# Designing a nanobody against a CdiI immunity protein

A lysine projects from a helix of the target and forms its only salt bridge with the starting nanobody. The target is a CdiI immunity protein domain-containing protein from Gammaproteobacteria, and the sequence used may be just one domain of it. Nothing here has been tested at the bench: the structures and all changes in binding are computed predictions.

Target sequence: MESYKLIKSVLGGIYGAQLGLDDEEAIAAFRKDLQHEPFRKGIETELKKAFGDESLSWEKLMDDCEVSFFETEEEAKSVAKEFLWDVVFPAD

Starting nanobody: AVQLQASGGGFVQPGGSLRLSCAASGFTFSLDSMGWFRQAPGKEREFVSYILGSTGFIYYADSVKGRFTISRDNSKNTVYLQMNSLRAEDTATYYCAKEVTVITGGLLVTTLYWGQGTQVTVSS

Residues are numbered sequentially along each chain, without an antibody numbering scheme. The lysine is target Lys32, and its partner is binder Glu99 in CDR3. Other CDR3 residues rest on target Glu25, Ala28 and Ala29, while CDR2 covers target Leu6, Ser9, Val10, Ile14, Asp33, His36, Pro38 and Phe39. Each step mutates the parent sequence, meaning the best design so far, and is compared with it.

## Step 1: T104P

What happens when binder Thr104 in CDR3 becomes proline?

T104P is predicted to destabilize the complex severely and is dropped. The threonine has no lasting contact with the target, yet the mutant cannot be placed with confidence. Proline restricts the backbone and removes an amide hydrogen, so it may distort the loop that positions the neighbouring contacts.

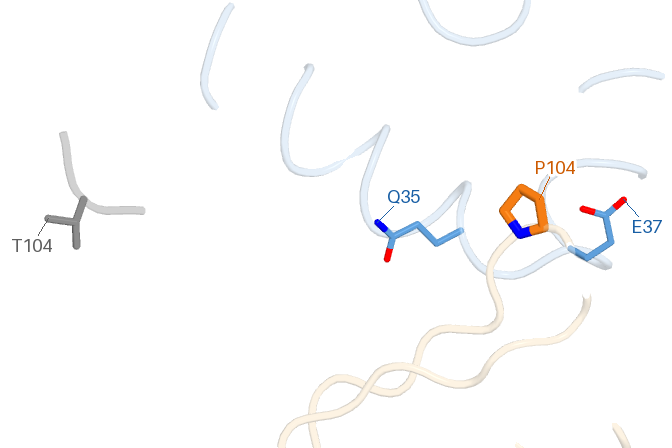
T104P is overlaid on the parent's pose, with the old side chain in gray, the new one in orange and target Gln35 and Glu37 in blue. Dashes in these pictures mark polar contacts in a single prediction; some don't hold up in repeat predictions, and the text doesn't count them.

## Step 2: E99D

How does aspartate compare with glutamate at binder position 99?

The predicted effect of E99D is strongly negative, so glutamate stays. Glu99 forms a salt bridge with target Lys32, whereas the mutant has no reliable binding pose. The charge is unchanged, which suggests a problem of reach, since aspartate is one methylene shorter.

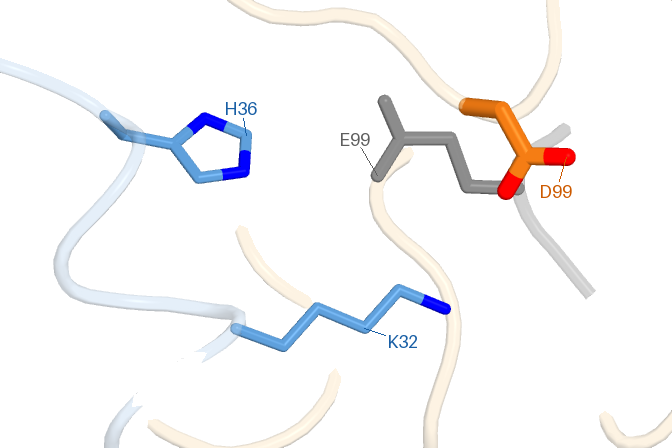
E99D is shown with target Lys32 and His36.

## Step 3: S33D

What does an acid do in place of binder Ser33 in CDR1?

S33D is predicted to improve binding and joins the parent sequence. The serine makes no consistent contact, but the aspartate forms a salt bridge with target Lys32. That attraction appears to outweigh two possible costs: the like charge of target Asp33 lies close by, and binder Thr55 loses contact with target Ile14.

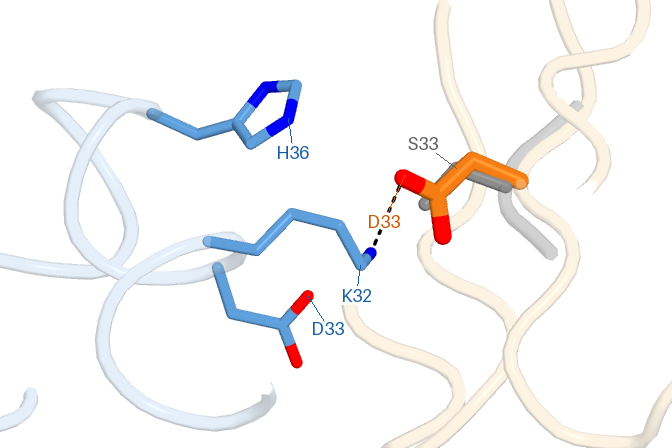
Binder mutation S33D is shown with target Lys32, Asp33 and His36.

## Step 4: G106Y

How does CDR3 respond to tyrosine in place of Gly106?

G106Y is predicted to impair binding and is not kept. The binder's glycine only grazes target Glu25, while the tyrosine lies against target Glu24. A ring beside a charged side chain probably gains little, and the loop may need the backbone freedom of glycine.

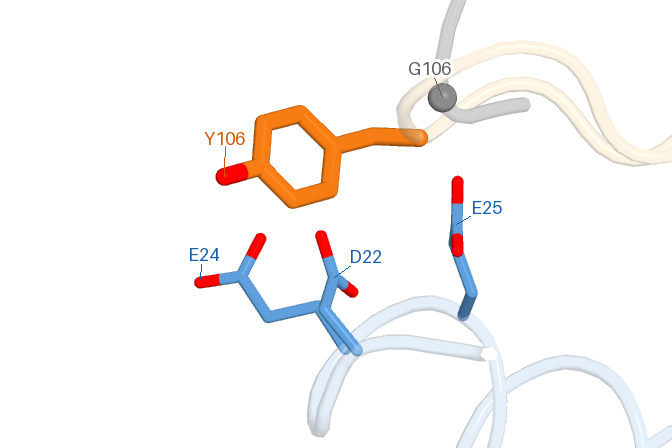
G106Y appears with target Asp22, Glu24 and Glu25.

## Step 5: L31S and Y59L

What follows from pairing L31S in CDR1 with Y59L in CDR2?

Together they have a strongly negative predicted effect, and the parent sequence stands. Binder Leu31 rests on target Ala29, whereas serine merely brushes target Lys32. Leucine at binder position 59 still meets target His36 and Pro38, but it cannot make the tyrosine's hydrogen bond to His36. Either loss could matter, and this step does not separate them.

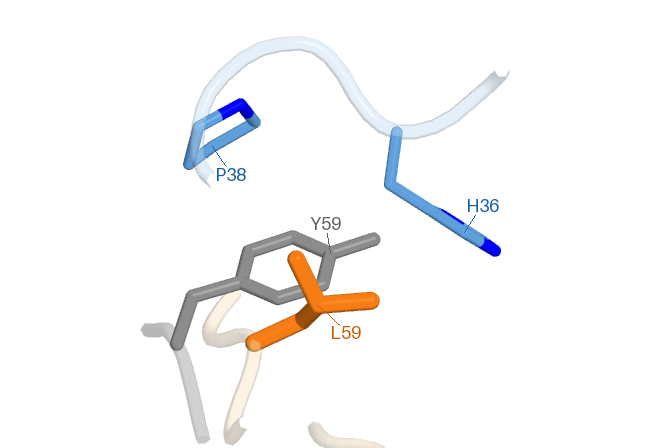
Y59L is shown with target His36 and Pro38.

## Step 6: G106P

What if binder Gly106 becomes proline?

G106P is predicted to impair binding greatly, so glycine remains. Its faint contact with target Glu25 disappears and the nanobody shifts. Binder Thr55 regains target Ile14, but binder Tyr59 loses both its hydrogen bond and its packing with target His36, and binder Thr101 leaves target Lys32. Like the tyrosine result, this suggests that glycine permits a loop shape on which other contacts depend.

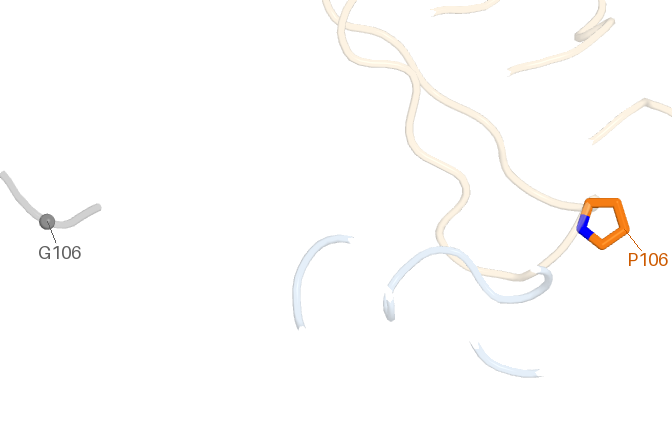
G106P is shown with the parent overlaid on the new pose and no target residue near enough to draw.

## Step 7: Y59H and T110N

How do Y59H in CDR2 and T110N in CDR3 fare together?

The pair is predicted to destabilize the complex greatly and is discarded. Binder His59 keeps the contact with target Pro38 but none with His36, and Asn110 lacks the threonine's slight contact with target Lys32. The pose also moves, separating binder Thr101 from target Lys32 and binder Ile103 from target Glu25. Both replacements of Tyr59 lose its hydrogen bond, a plausible shared cause, although neither is tested alone.

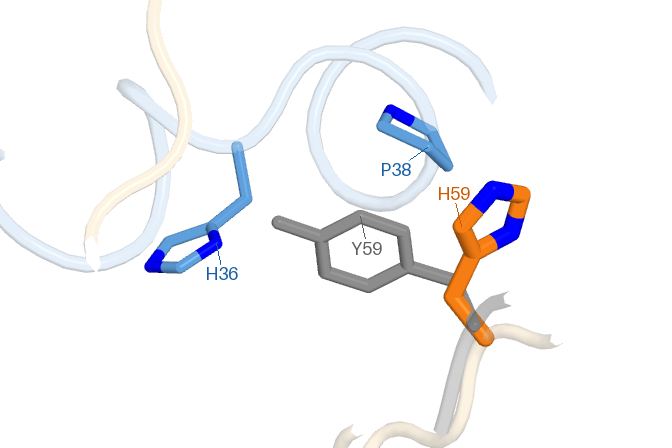
Y59H appears with target His36 and Pro38.

## Step 8: S30R

What comes of putting arginine at binder Ser30 in CDR1?

The predicted effect of S30R is negative, leaving the parent sequence unchanged. Arginine settles against target Leu19, which serine hardly reaches, and binder Thr55 picks up target Ile14. However, binder Tyr59 loses its hydrogen bond and packing with target His36, which may cost more than the new contacts supply.

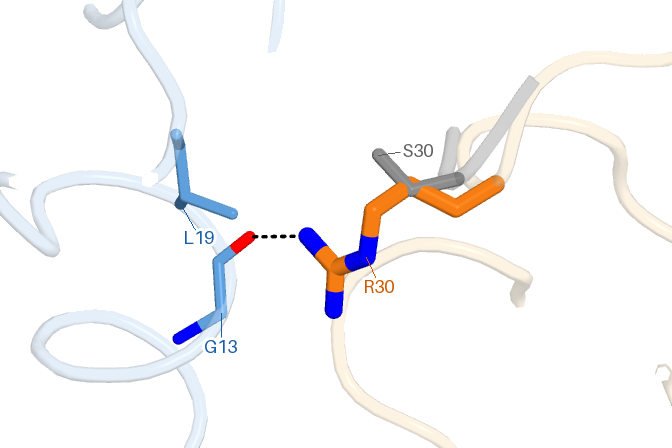
S30R is shown with target Gly13 and Leu19.

## Step 9: D33K

What does reversing the charge at binder position 33 do?

D33K is predicted to impair binding severely, and aspartate is retained. The parent's salt bridge to target Lys32 becomes impossible, and no dependable pose emerges. Lysine could in principle pair with target Asp33, but the result suggests that target Lys32 dominates this spot and repels it.

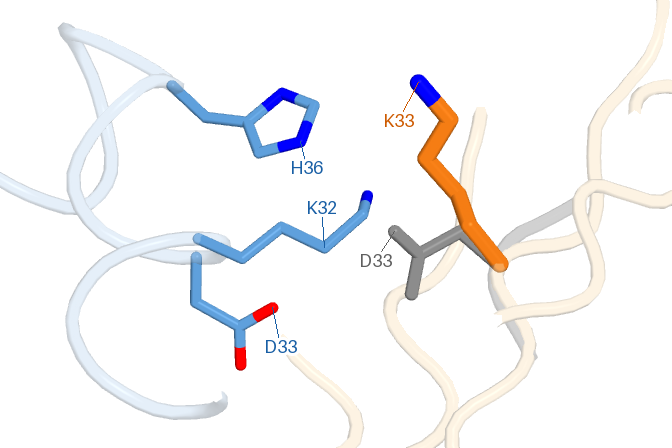
Binder mutation D33K appears with target Lys32, Asp33 and His36.

## Step 10: L52Y and I103Y

How does the binder fare with tyrosines at Leu52 in CDR2 and Ile103 in CDR3?

These mutations are predicted to destabilize the complex strongly, and neither is kept. In the parent, Leu52 sits against target Asp33, His36 and Phe39, and Ile103 against target Leu21 and Glu25. The mutant's placement is too uncertain to read contacts from. The larger rings may crowd one site or both.

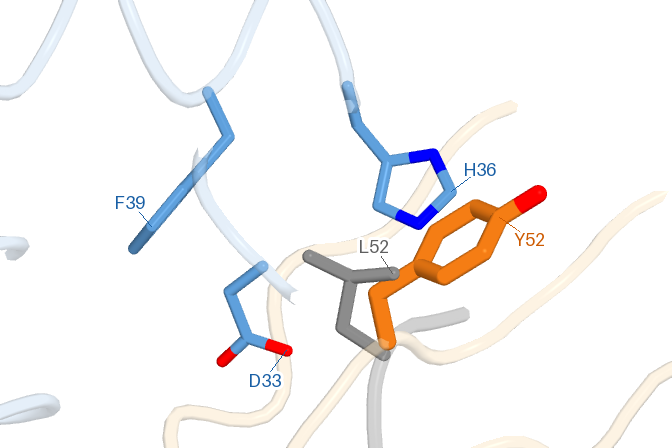
L52Y is shown with target Asp33, His36 and Phe39.

## Step 11: F57I

What changes when isoleucine replaces binder Phe57 in CDR2?

F57I has a large negative predicted effect, so phenylalanine stays. Its ring lies against target Leu6, Pro38 and Phe39, while the isoleucine variant finds no convincing pose. Both residues are hydrophobic, so this patch probably favors the length and flat face of the ring.

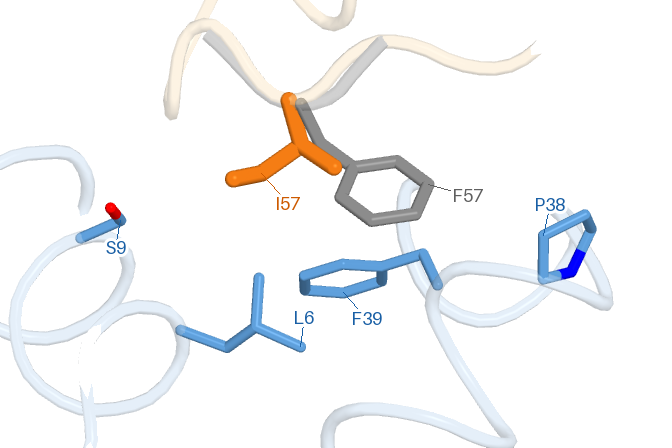
F57I appears with target Leu6, Ser9, Pro38 and Phe39.

## Step 12: M34D

What is the effect of aspartate in place of binder Met34 in CDR1?

M34D is predicted to stabilize the complex and is carried forward. Neither residue makes a persistent contact with the target, so the contacts do not explain the gain. This position usually points into a nanobody's core, where a charge could hinder folding in a real protein.

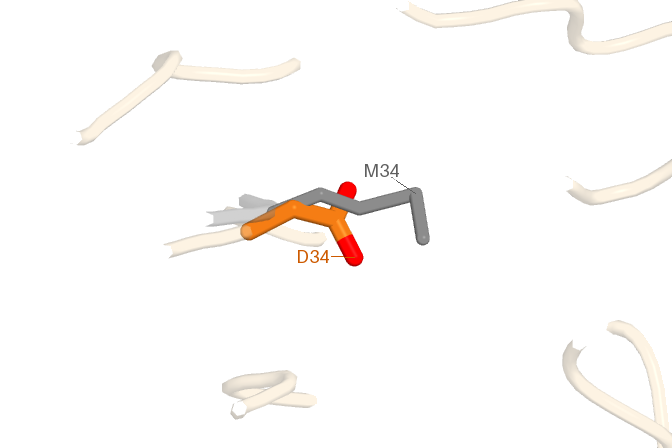
M34D is shown with no target residue close enough to draw.

## Step 13: F29S and S30R

What happens when S30R is combined with F29S, its neighbour in CDR1?

The predicted effect is positive, and both mutations enter the parent sequence. Where binder Ser30 only skims target Leu19, Arg30 lies against it and donates a hydrogen bond to the backbone of target Gly13. Binder position 29 has no regular target contact before or after, and binder Ser54 loses its packing with target Ile14.

Unlike in step 8, binder Tyr59 keeps its hold on target His36. Removing the phenylalanine may let CDR1 present the arginine differently, but the parent now also carries M34D, so no single mutation can take the credit.

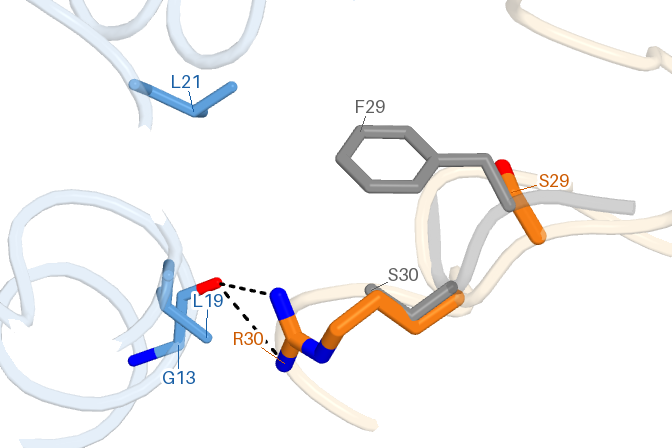
S30R and F29S are shown with target Gly13, Leu19 and Leu21.

## Step 14: D33Q and T101W

What results from D33Q in CDR1 together with T101W in CDR3?

The combination is predicted to impair binding and is set aside. Binder Gln33 exchanges the salt bridge to target Lys32 for hydrogen bonds to target Asp33 and His36. Binder Trp101 lies on target Ala28 and Ala29, whereas the threonine leans on Lys32.

Elsewhere, binder Leu31, Ser54 and Glu99 gain packing with target Leu21, Ile14 and Lys32, respectively. The backbone of Leu31 loses its hydrogen bond to that lysine, and binder Leu108 leaves target Ala29. The lost polar bonds to the lysine may outweigh all the gains, though the roles of the two mutations cannot be separated.

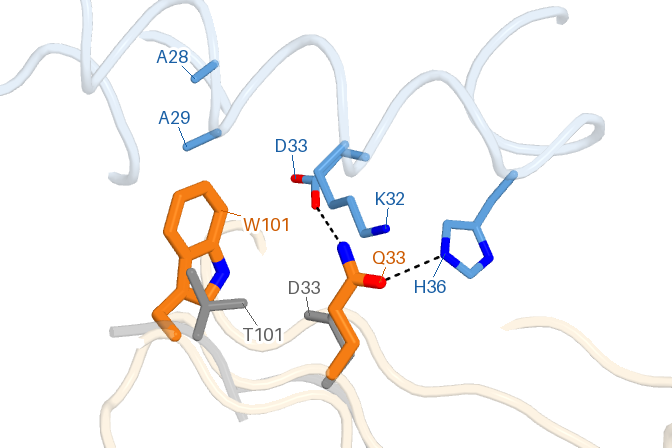
Binder mutations D33Q and T101W appear with target Ala28, Ala29, Lys32, Asp33 and His36.

## Step 15: T55I

How does isoleucine compare with binder Thr55 in CDR2?

The predicted effect of T55I is roughly neutral, and the parent sequence keeps threonine. Both side chains contact target Ser9, Val10, Ile14 and Phe39, and isoleucine also reaches target Asp33. Their shared branched shape may be what this patch needs, with little to gain from a nonpolar contact with an acid.

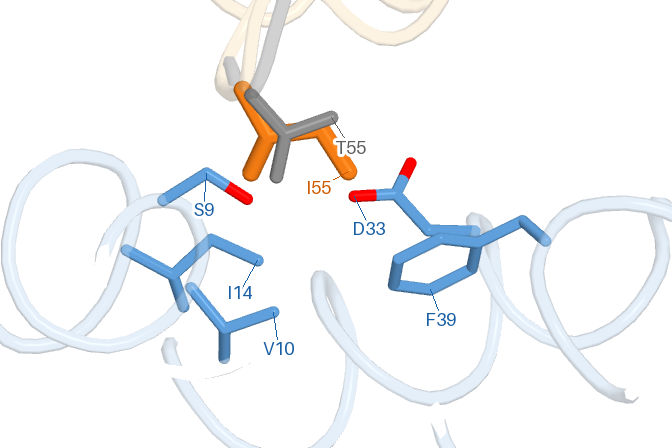
T55I is shown with target Ser9, Val10, Ile14, Asp33 and Phe39.

## Step 16: D33S

What if binder Asp33 returns to serine?

D33S is predicted to destabilize the complex, so aspartate stays. The salt bridge gives way to glancing contacts with target Lys32 and Asp33, and binder Ser54 loses its hydrogen bond to target Asp33. This mirrors step 3 and supports the inference that a negative charge is useful here.

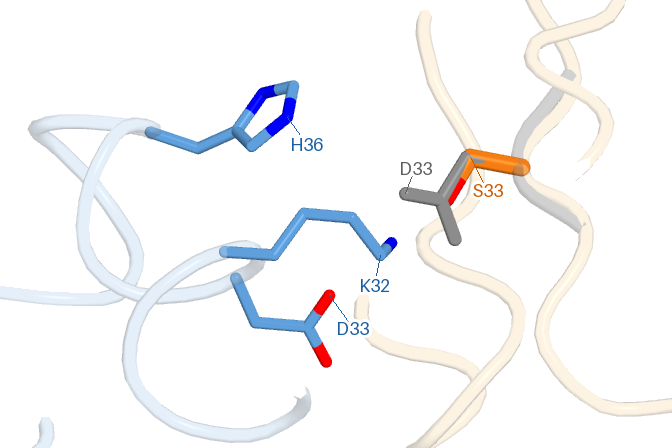
Binder mutation D33S appears with target Lys32, Asp33 and His36.

## The design with F29S, S30R, S33D and M34D

Which design comes out best overall?

It is the one from step 13. Together, its four mutations are predicted to improve binding greatly over the starting nanobody, and its interface is modelled with confidence.

Final sequence: AVQLQASGGGFVQPGGSLRLSCAASGFTSRLDDDGWFRQAPGKEREFVSYILGSTGFIYYADSVKGRFTISRDNSKNTVYLQMNSLRAEDTATYYCAKEVTVITGGLLVTTLYWGQGTQVTVSS

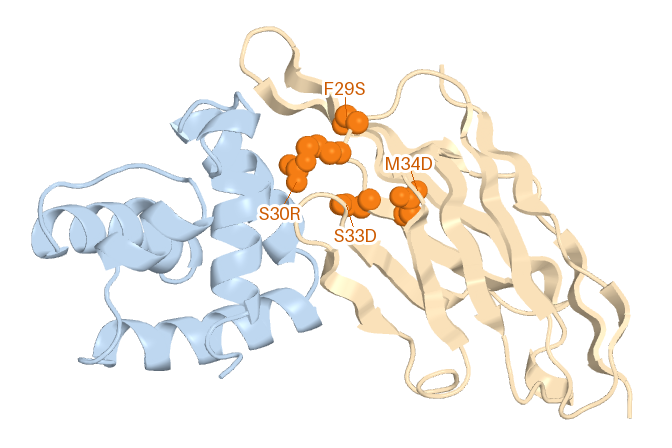
The whole final complex is shown with the target in pale blue, the binder in pale orange and the side chains that differ from the start as orange spheres.

What does this target want from a binder?

The predictions favor surrounding target Lys32 with an aspartate at binder position 33 and a glutamate at 99, although Glu99's salt bridge is not among the final design's contacts. The backbone of binder Leu31 and the compact Thr101 also meet this lysine.

In CDR2, they favor aromatic Phe57 against target Leu6, Pro38 and Phe39, and probably a hydrogen-bonding Tyr59 at target His36, where binder Tyr50 and Leu52 also pack. Position 55 accepts either threonine or isoleucine. In CDR3, aliphatic Ile103 and Leu108 cover target Leu21, Glu25, Ala28 and Ala29, with glycine preferred at 106. Binder Arg30 reaches target Gly13 and Leu19, but is favored only in the design that also carries Ser29 and Asp34.

The predictions argue against proline at binder positions 104 and 106, tyrosine at 106, a shorter acid at 99, isoleucine at 57, and a neutral or positive residue at 33. They also disfavor tyrosines at 52 and 103 together, and new packing that comes at the expense of polar bonds to target Lys32 or His36.